Student: What kind of surface does the binder cover on the nicotinate dehydrogenase small FeS subunit?

The target sequence is MAAFHLEMKVNGEQVAVDIDPGLRLLDVLRDVLHLTGTKEGCGEGECGACSVILDGELVDSCLVLAPQAQGKEVVTIEGIAAEGKLHPLQEAFIEAGAVQCGFCTPGMILAAKVLLDHNPNPNRQEIARAISGNLCRCTGYAKIIKAVEIAASKLKIEVGAANV

The starting binder, a 90-residue minibinder, is GEDEAEAERVLRRAERTLDIQLAALRALEASDDDDFYTRQRRRRIEAGRRITEATAEAMLDFIRENIGADSPEVYRRLARRLEEIYRRNQ

Modelled complex:
């Protein structure tokens, strides 16, 4: 069978796979690359559970055809932690009690990461705005907003320590 | 045969995905809401909306290779359908 040769960078690693050109990016991540931290909720762009970062933009991977990722860089929740250490966002979510069932957590963390990459000192309205595309039925949004505030503090301390 | 059905399945999956994107964007445009949630959701859908030339080429190559040289009428029909999908998603 004919296949599309997809080349992209995933979590810092170059990936080359031959895939059905009709697959979604979500399908490649979960079923071909076995990166199951990216979840499928609605499949229609409503809930944000499938959020990933594509060339620095937060996207719904269930709405991206796999060939549309050709030559681009994808970051999933698996790519946030390094060498067995949690990212400050992951630590902050735990500290704030912003994790209940965990289904919405990968998408929420990635939405917050994109926010903090562009605005390292957000106010509450800016945080609420950044996560509004992600639905969570288990965890209260107030706790998620608090988690992002904690993460912003953690990142500022890390930058300050490196400058000393 | 099976090859034609497989080519149709690939086209249907792509068309469904892109039609969902367009329907979601139309619903957001029809809403008078200009709130934070509506703007962010629109931006996220739009970031993945446009079908690329590489995607169209990959699907056309798949159709050609899976229906064979002895089905030129089926190939032309499916290729025209792909062109219509591509045009809708410009």
């Amino acid at each position: 069978m004919a296949a599309f040769h997809l080349e992209m960078k995933v979590n810092g690693e170059q990936v080359a796979v031959d895939i059905d050109p009709g697959l979604r990016l979500l399908d490649v991540l979960r079923d071909v690359l076995h990166l199951t931290g990216t979840k499928e909720g609605c499949g229609e762009g409503e809930c944000g559970a499938c959020s990933v970062i594509l060339d620095g933009e937060l996207v719904d991977s269930c709405l991206v055809l796999a060939p549309q990722a050709q030559g681009k860089e994808v970051v999933t929740i698996e790519g946030i932690a390094a060498e067995g250490k949690l990212h400050p966002l992951q630590e902050a979510f735990i500290e704030a009690g912003a994790v209940q069932c965990g289904f919405c957590t990968p998408g929420m963390i990635l939405a917050a990461k994109v926010l903090l990459d562009h605005n390292p000192n957000p106010n509450r309205q800016e945080i609420a705005r950044a996560i509004s595309g992600n639905l969570c039925r288990c965890t209260g949004y107030a706790k998620i907003i608090k988690a992002v505030e904690i993460a912003a503090s953690k990142l500022k301390i890390e930058v300050g320590a490196a400058n000393v | 045969g099976e090859d034609e059905a497989e080519a149709e399945r690939v086209l249907r999956r792509a068309e469904r995905t892109l039609d969902i994107q367009l329907a979601a964007l139309r619903a957001l445009e029809a809403s008078d809401d200009d709130d934070f949630y509506t703007r962010q959701r629109r931006r996220r859908i739009e970031a993945g909306r446009r079908i690329t030339e590489a995607t169209a080429e990959a699907m056309l190559d798949f159709i050609r290779e899976n229906i064979g040289a002895d089905s030129p009428e089926v190939y032309r029909r499916l290729a025209r359908r792909l062109e219509e999908i591509y045009r809708r998603n410009q």

Tutor: Mostly loops, flanked by short stretches of strand and helix. The target offers nonpolar surface at F4, P21, L63 and L65, acidic groups at D20, E46 and D60, and exposed backbone around G45 and G133. Three binder helices lie across it. All structures and binding outcomes here are computed, not measured.

Student: Each round is compared with the current lead, initially the starting binder. What does R43M+R44L+E65Y do?

Tutor: Predicted affinity is much lower. Binder R44, on helix 2, forms a salt bridge with target D60 and hydrogen bonds to S51, N134 and the G133 backbone. Leucine can do neither. The other replaced residues hardly touch the target, so R44L is my suspect, but the variant has no reliable pose to inspect.

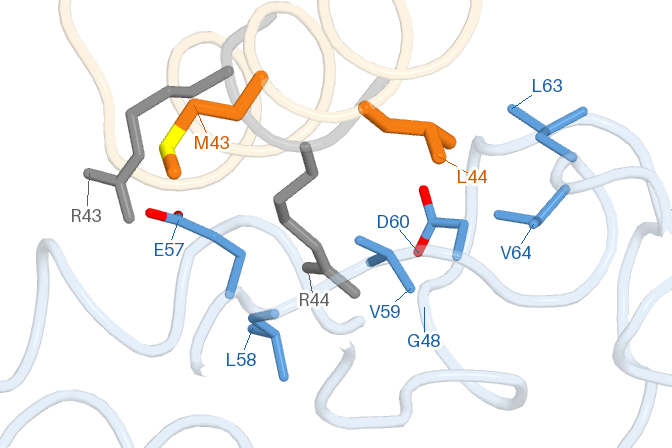
R44L and R43M near target E57, L58 and D60, overlaid on the earlier pose, with old side chains gray, new ones orange and target residues blue. The close-ups each come from a single predicted structure, whose polar contacts are dashed; the text counts only contacts that most of the models share.

Student: How about Q21V+F62H?

Tutor: It ranks lower. On helix 1, valine still touches target L63 but gives up glutamine's hydrogen bond to that backbone, and binder I20 loses its L63 contact. On helix 3, histidine keeps phenylalanine's contacts with target A2 and P21 and adds A3. The losses around L63 may outweigh that addition.

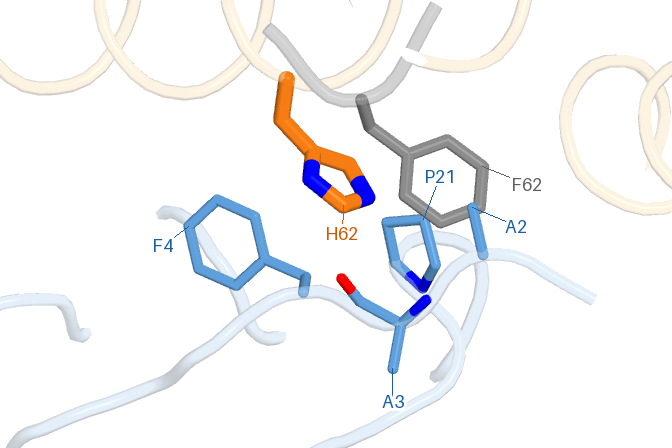
F62H beside target A2, A3, F4 and P21, with the old binder overlaid on the new pose.

Student: And R44L+T55Y?

Tutor: A large predicted loss. Leucine again removes arginine's polar network, while tyrosine adds bulk on helix 3, where threonine only grazes target L65, P67 and Q68. With the binder's placement uncertain, either could be responsible.

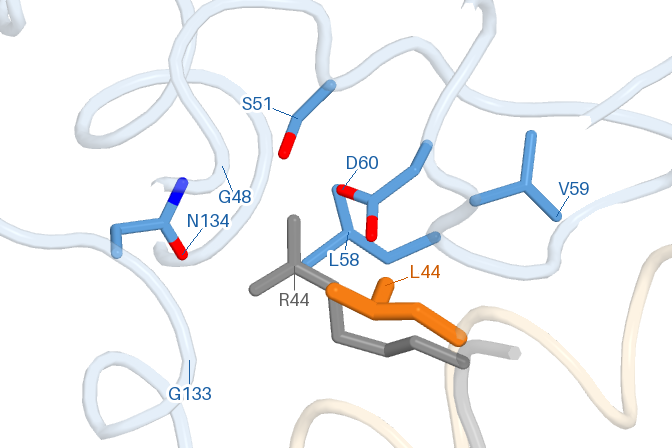
R44L near target S51, D60, G133 and N134.

Student: What happens with E6W+R13S+Y37I?

Tutor: The modelled interaction gets much weaker, and no pose is dependable. Binder R13, on helix 1, pairs with target D20 and rests against G22; serine is short and uncharged. Binder Y37, on helix 2, lies against target S132 and G133, a stretch that may suit a flat ring better than branched isoleucine. Binder E6 has no stable contact to lose.

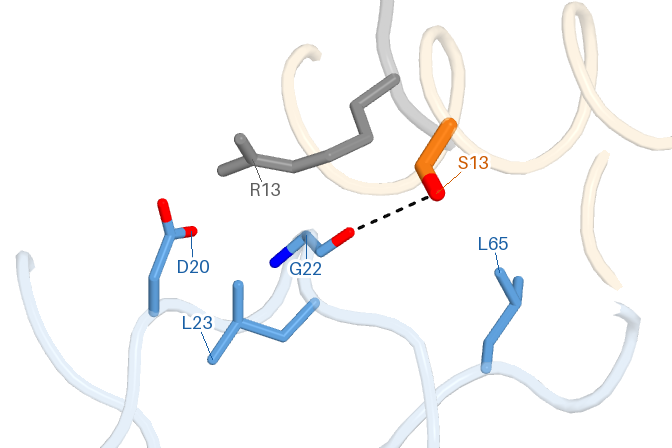
R13S beside target D20 and G22.

Student: What about R13V+R44Q+R50L?

Tutor: Predicted affinity is lower. Glutamine can hydrogen-bond, but it lacks arginine's reach and charge. Together with valine at binder position 13, it removes the means of pairing with target D60 and D20, a plausible cause, though the new contacts are unresolved. Binder R50, in a loop, has no steady partner.

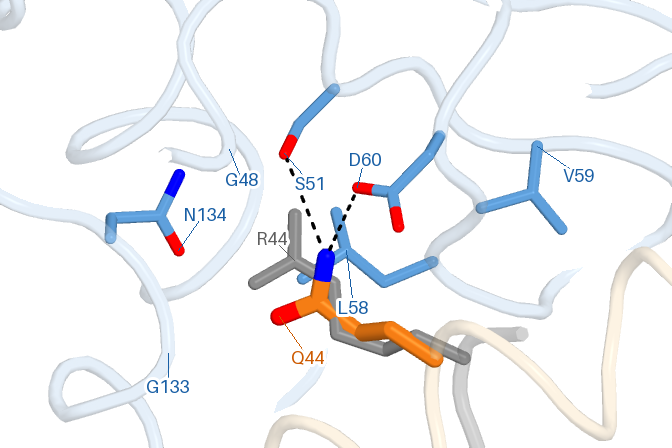
R44Q near target S51, D60 and N134.

Student: Where does D3E+R9V+T55F land?

Tutor: Far below the current lead in the predictions, with no trustworthy pose. Binder D3 and R9 make no consistent contact and T55 only brushes the target, so lost contacts don't explain it. Both tyrosine and phenylalanine at 55 accompany losses, perhaps because a ring crowds target L65 and P67.

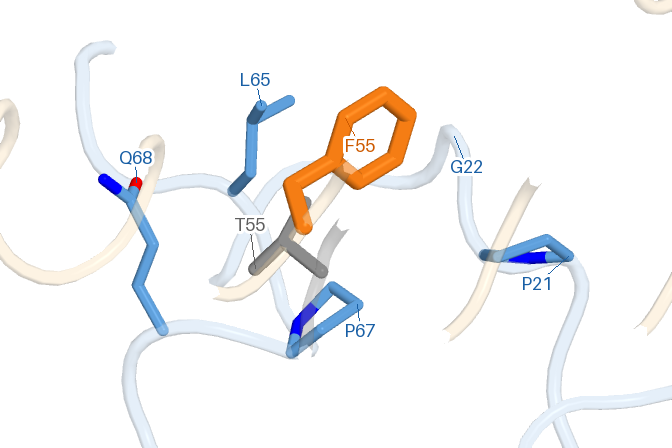
T55F near target L65, P67 and Q68, overlaid on the earlier pose.

Student: Then Y37I+A47M?

Tutor: This is predicted to weaken binding greatly. Isoleucine again replaces the ring lying on target S132 and G133, and methionine lengthens a helix 2 side chain that just reaches target V59. Lost contact and crowding are both possible; the pose is too uncertain to tell.

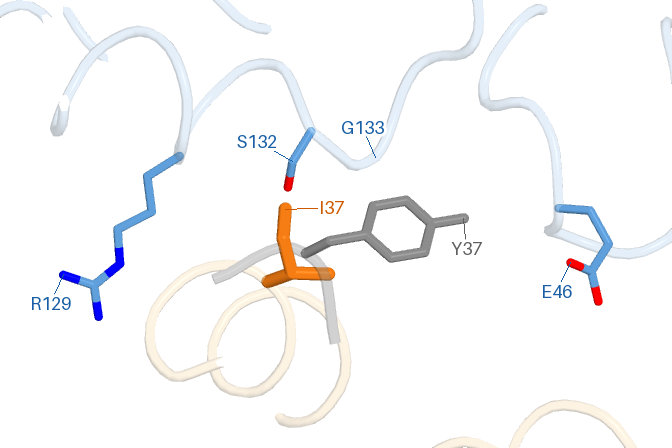
Y37I near target S132 and G133, overlaid on the earlier pose.

Student: What comes of M59T+F62L?

Tutor: Another large predicted loss. Both original helix 3 residues rest on target P21, and binder F62 also touches target A2. No clear pose emerges, but I infer that smaller side chains leave this nonpolar patch poorly covered.

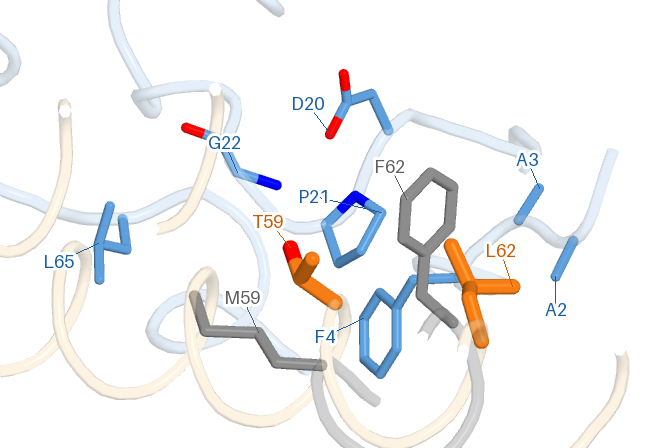
F62L and M59T near target A2, F4 and P21, overlaid on the earlier pose.

Student: How does V10W+Y37S+R44L fare?

Tutor: It ranks far lower, without a settled binding position. Helix 2 loses both its tyrosine ring and the arginine that meets target D60. Meanwhile, bulky tryptophan replaces a helix 1 valine skimming target D20, P21 and G22. Any of these could contribute.

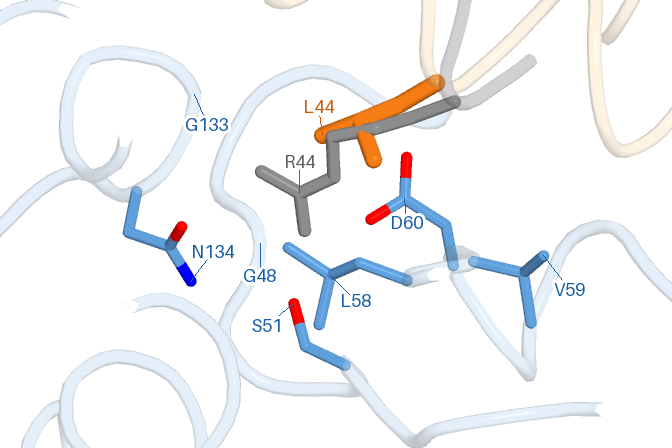
R44L beside target L58, D60 and G133.

Student: And Y37T+T52L?

Tutor: The modelled interaction gets weaker. Threonine, like serine, has a hydroxyl but lacks tyrosine's length and broad face, so it may not cover target S132 and G133. Binder T52, in a loop, only grazes target Q68. Where either new side chain sits is uncertain.

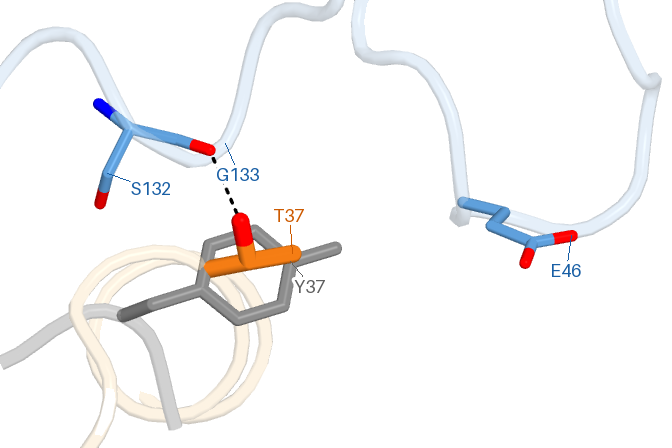
Y37T near target E46, S132 and G133.

Student: What does A14R+G48N give?

Tutor: Much lower predicted affinity and no reliable pose. Binder A14, on helix 1, sits against target L65, a nonpolar spot that may not accommodate a long, charged arginine. Binder G48, at the end of helix 2, hydrogen-bonds to target Q68 through its backbone, and adding a side chain could disturb that geometry.

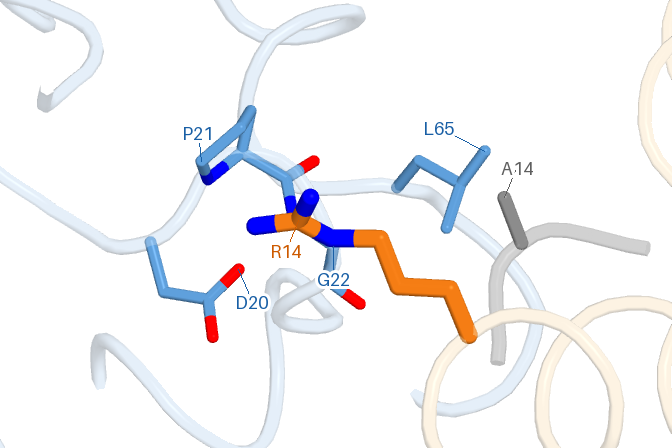
A14R near target P21, G22 and L65, overlaid on the earlier pose.

Student: How about R13F+R44Q?

Tutor: Predicted binding weakens sharply. The arginines facing target D20 and D60 both become neutral, and phenylalanine's bulk cannot supply a salt bridge. Lost charge pairing is a reasonable reading, although the variant has no dependable pose to confirm it.

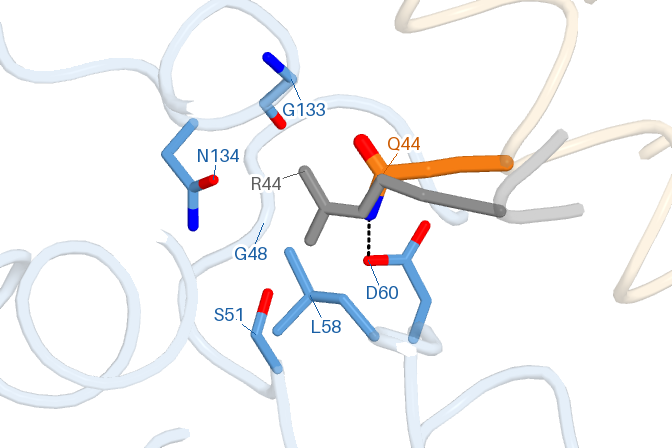
R44Q beside target S51, D60, G133 and N134.

Student: What happens with T52S+M59Y+F62Y?

Tutor: A large predicted gain, and this becomes the current lead. Where methionine touches only target P21, binder Y59 contacts F4, P21, L65 and P67 and hydrogen-bonds to the P21 backbone. Binder Y62 keeps phenylalanine's contacts, extends to target A3 and F4, and hydrogen-bonds to the backbone of A2 through F4. Binder S52 has no steady partner.

Tyrosine plausibly suits this patch because its ring covers nonpolar surface while its hydroxyl can meet exposed backbone. Still, no replacement is isolated, and contacts shift elsewhere: binder A47 now touches target E57, and binder R44 bonds to the target's A130 backbone.

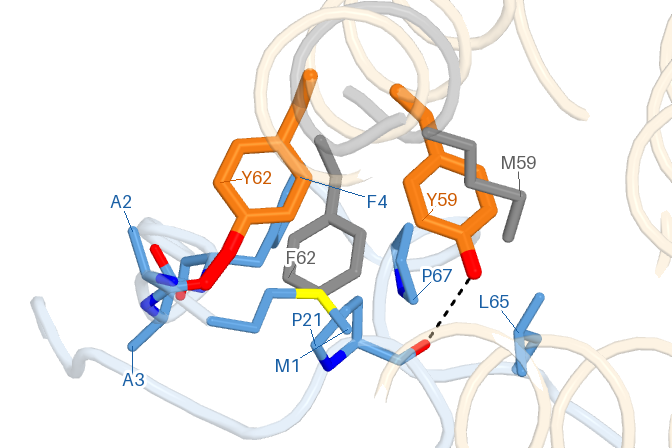
F62Y and M59Y near target A2, F4, P21 and P67, with the old binder overlaid on the new pose.

Student: Building on that, what about Y37F+A47R?

Tutor: It ranks far lower. In the current lead, binder Y37 hydrogen-bonds to the backbone of target E46 and touches L135. Phenylalanine keeps the ring but drops the hydroxyl, so a ring alone may not suffice. Arginine at 47 could pair with target E57, but, like methionine earlier, might be too large. Without a credible pose, the causes stay entangled.

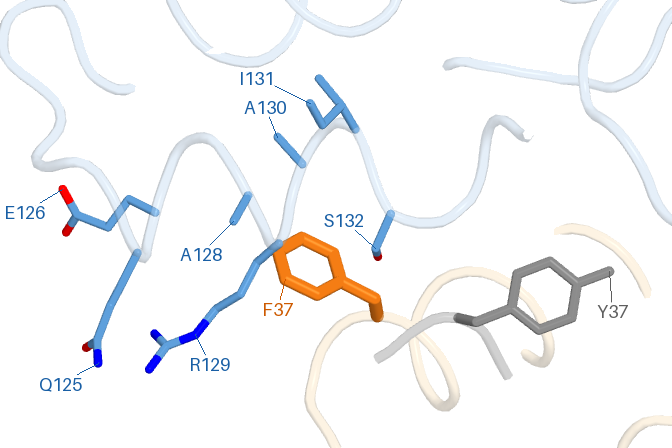
Y37F near target R129, A130 and S132, overlaid on the earlier pose.

Student: And T17I+N66L?

Tutor: Predicted affinity is higher, so both replacements join the current lead. On helix 1, isoleucine keeps threonine's contacts with target L63 and L65 and adds R24. It retains the branched shape while trading a hydroxyl for hydrocarbon, which should suit those leucines. On helix 3, leucine settles against target A2, which asparagine only grazes. Other contacts shift both ways: binder G48 gains a backbone hydrogen bond to target Q68, while binder Q21 loses its bond to that residue. The credit belongs to the pair.

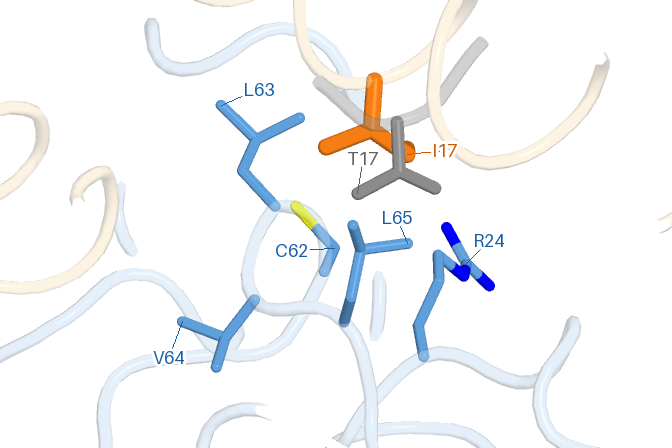
T17I beside target R24, L63 and L65.

Student: What does I17L+R41H+R44N do?

Tutor: The modelled interaction becomes far weaker, with no reliable pose. In the current lead, binder R41 on helix 2 holds the salt bridge with target D60 and bonds to the G45 and G133 backbones, while binder R44 bonds to target S51 and N134. Histidine and asparagine probably fall short of those partners. Leucine at 17 stays nonpolar but branches differently, and its own effect is unknown.

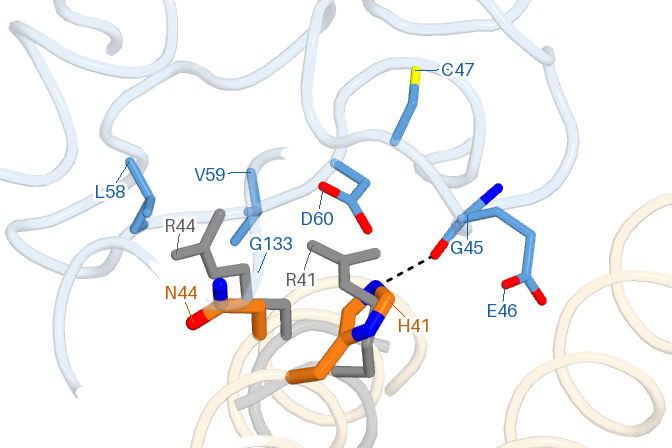
R41H and R44N near target G45, E46, D60 and G133.

Student: What about I17A+Y62V?

Tutor: Predicted affinity drops steeply. Binder I17 covers target R24, L63 and L65, and binder Y62 lies over target A2, A3 and P21. Shrinking both probably leaves gaps, though the resulting placement is uncertain.

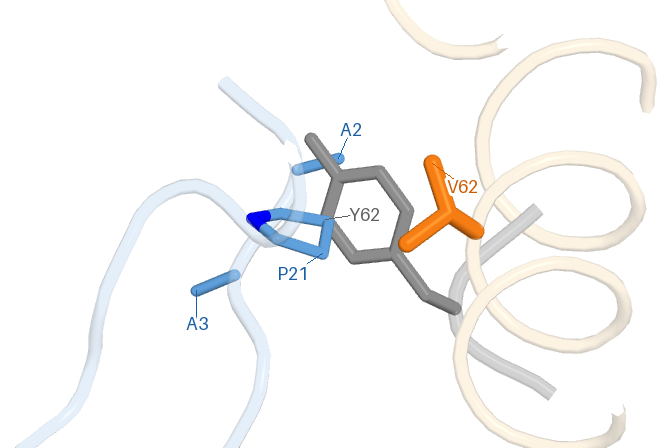
Y62V near target A2, A3 and P21.

Student: And E6M+R13L+R49L?

Tutor: A large predicted loss, again without a dependable pose. Methionine removes binder E6's negative charge near target D20, which might be expected to help, and binder R49 only brushes target Q68. But binder R13 now pairs with target D27 and hydrogen-bonds to the G22 backbone. Leucine can do neither, which makes it the likeliest cause.

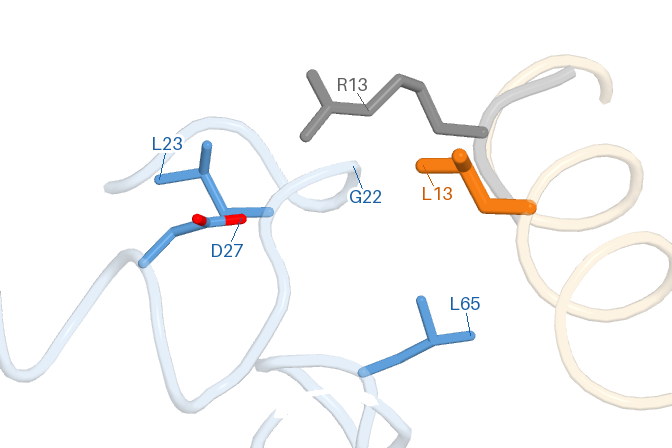
R13L near target G22, L23 and D27.

Student: Which design comes out best overall?

Tutor: The one carrying T17I+T52S+M59Y+F62Y+N66L. It ranks far above the start, and its predicted interface is confident.

Its sequence is GEDEAEAERVLRRAERILDIQLAALRALEASDDDDFYTRQRRRRIEAGRRISEATAEAYLDYIRELIGADSPEVYRRLARRLEEIYRRNQ

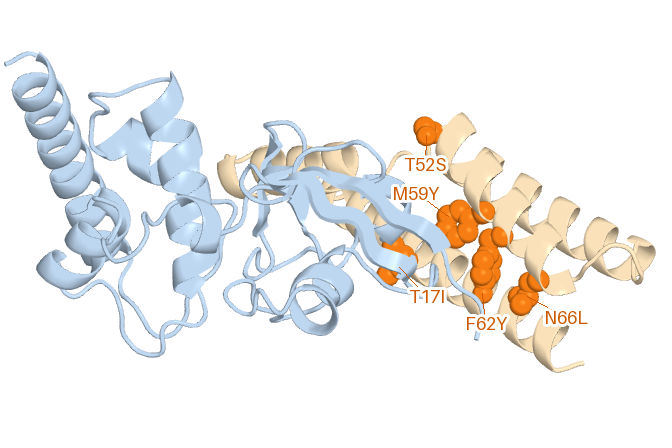
The whole final complex, with the target pale blue, the binder pale orange and side chains that differ from the start as orange spheres.

Student: So what does this target want from a binder?

Tutor: The predictions favor nonpolar coverage combined with long polar side chains. On helix 1, that means a small A14 and a branched, nonpolar I17 against the target's leucines, Q21 bonding to the target's L63 backbone, and R13 reaching target D27. On helix 2, they favor R41 and R44 for the polar region around target D60, S51 and N134, and Y37 for the E46 backbone. On helix 3, they favor tyrosines at 59 and 62, with leucine at 66, covering target P67, P21 and A2. The tyrosines' backbone hydrogen bonds don't persist in the final model, so coverage looks the steadier feature.

They argue against neutralizing those arginines, replacing Y37, shrinking binder positions 17, 59 or 62, and adding bulk at 14, 47, 48 or 55. Since every round combines replacements, each of these single-position preferences remains an inference.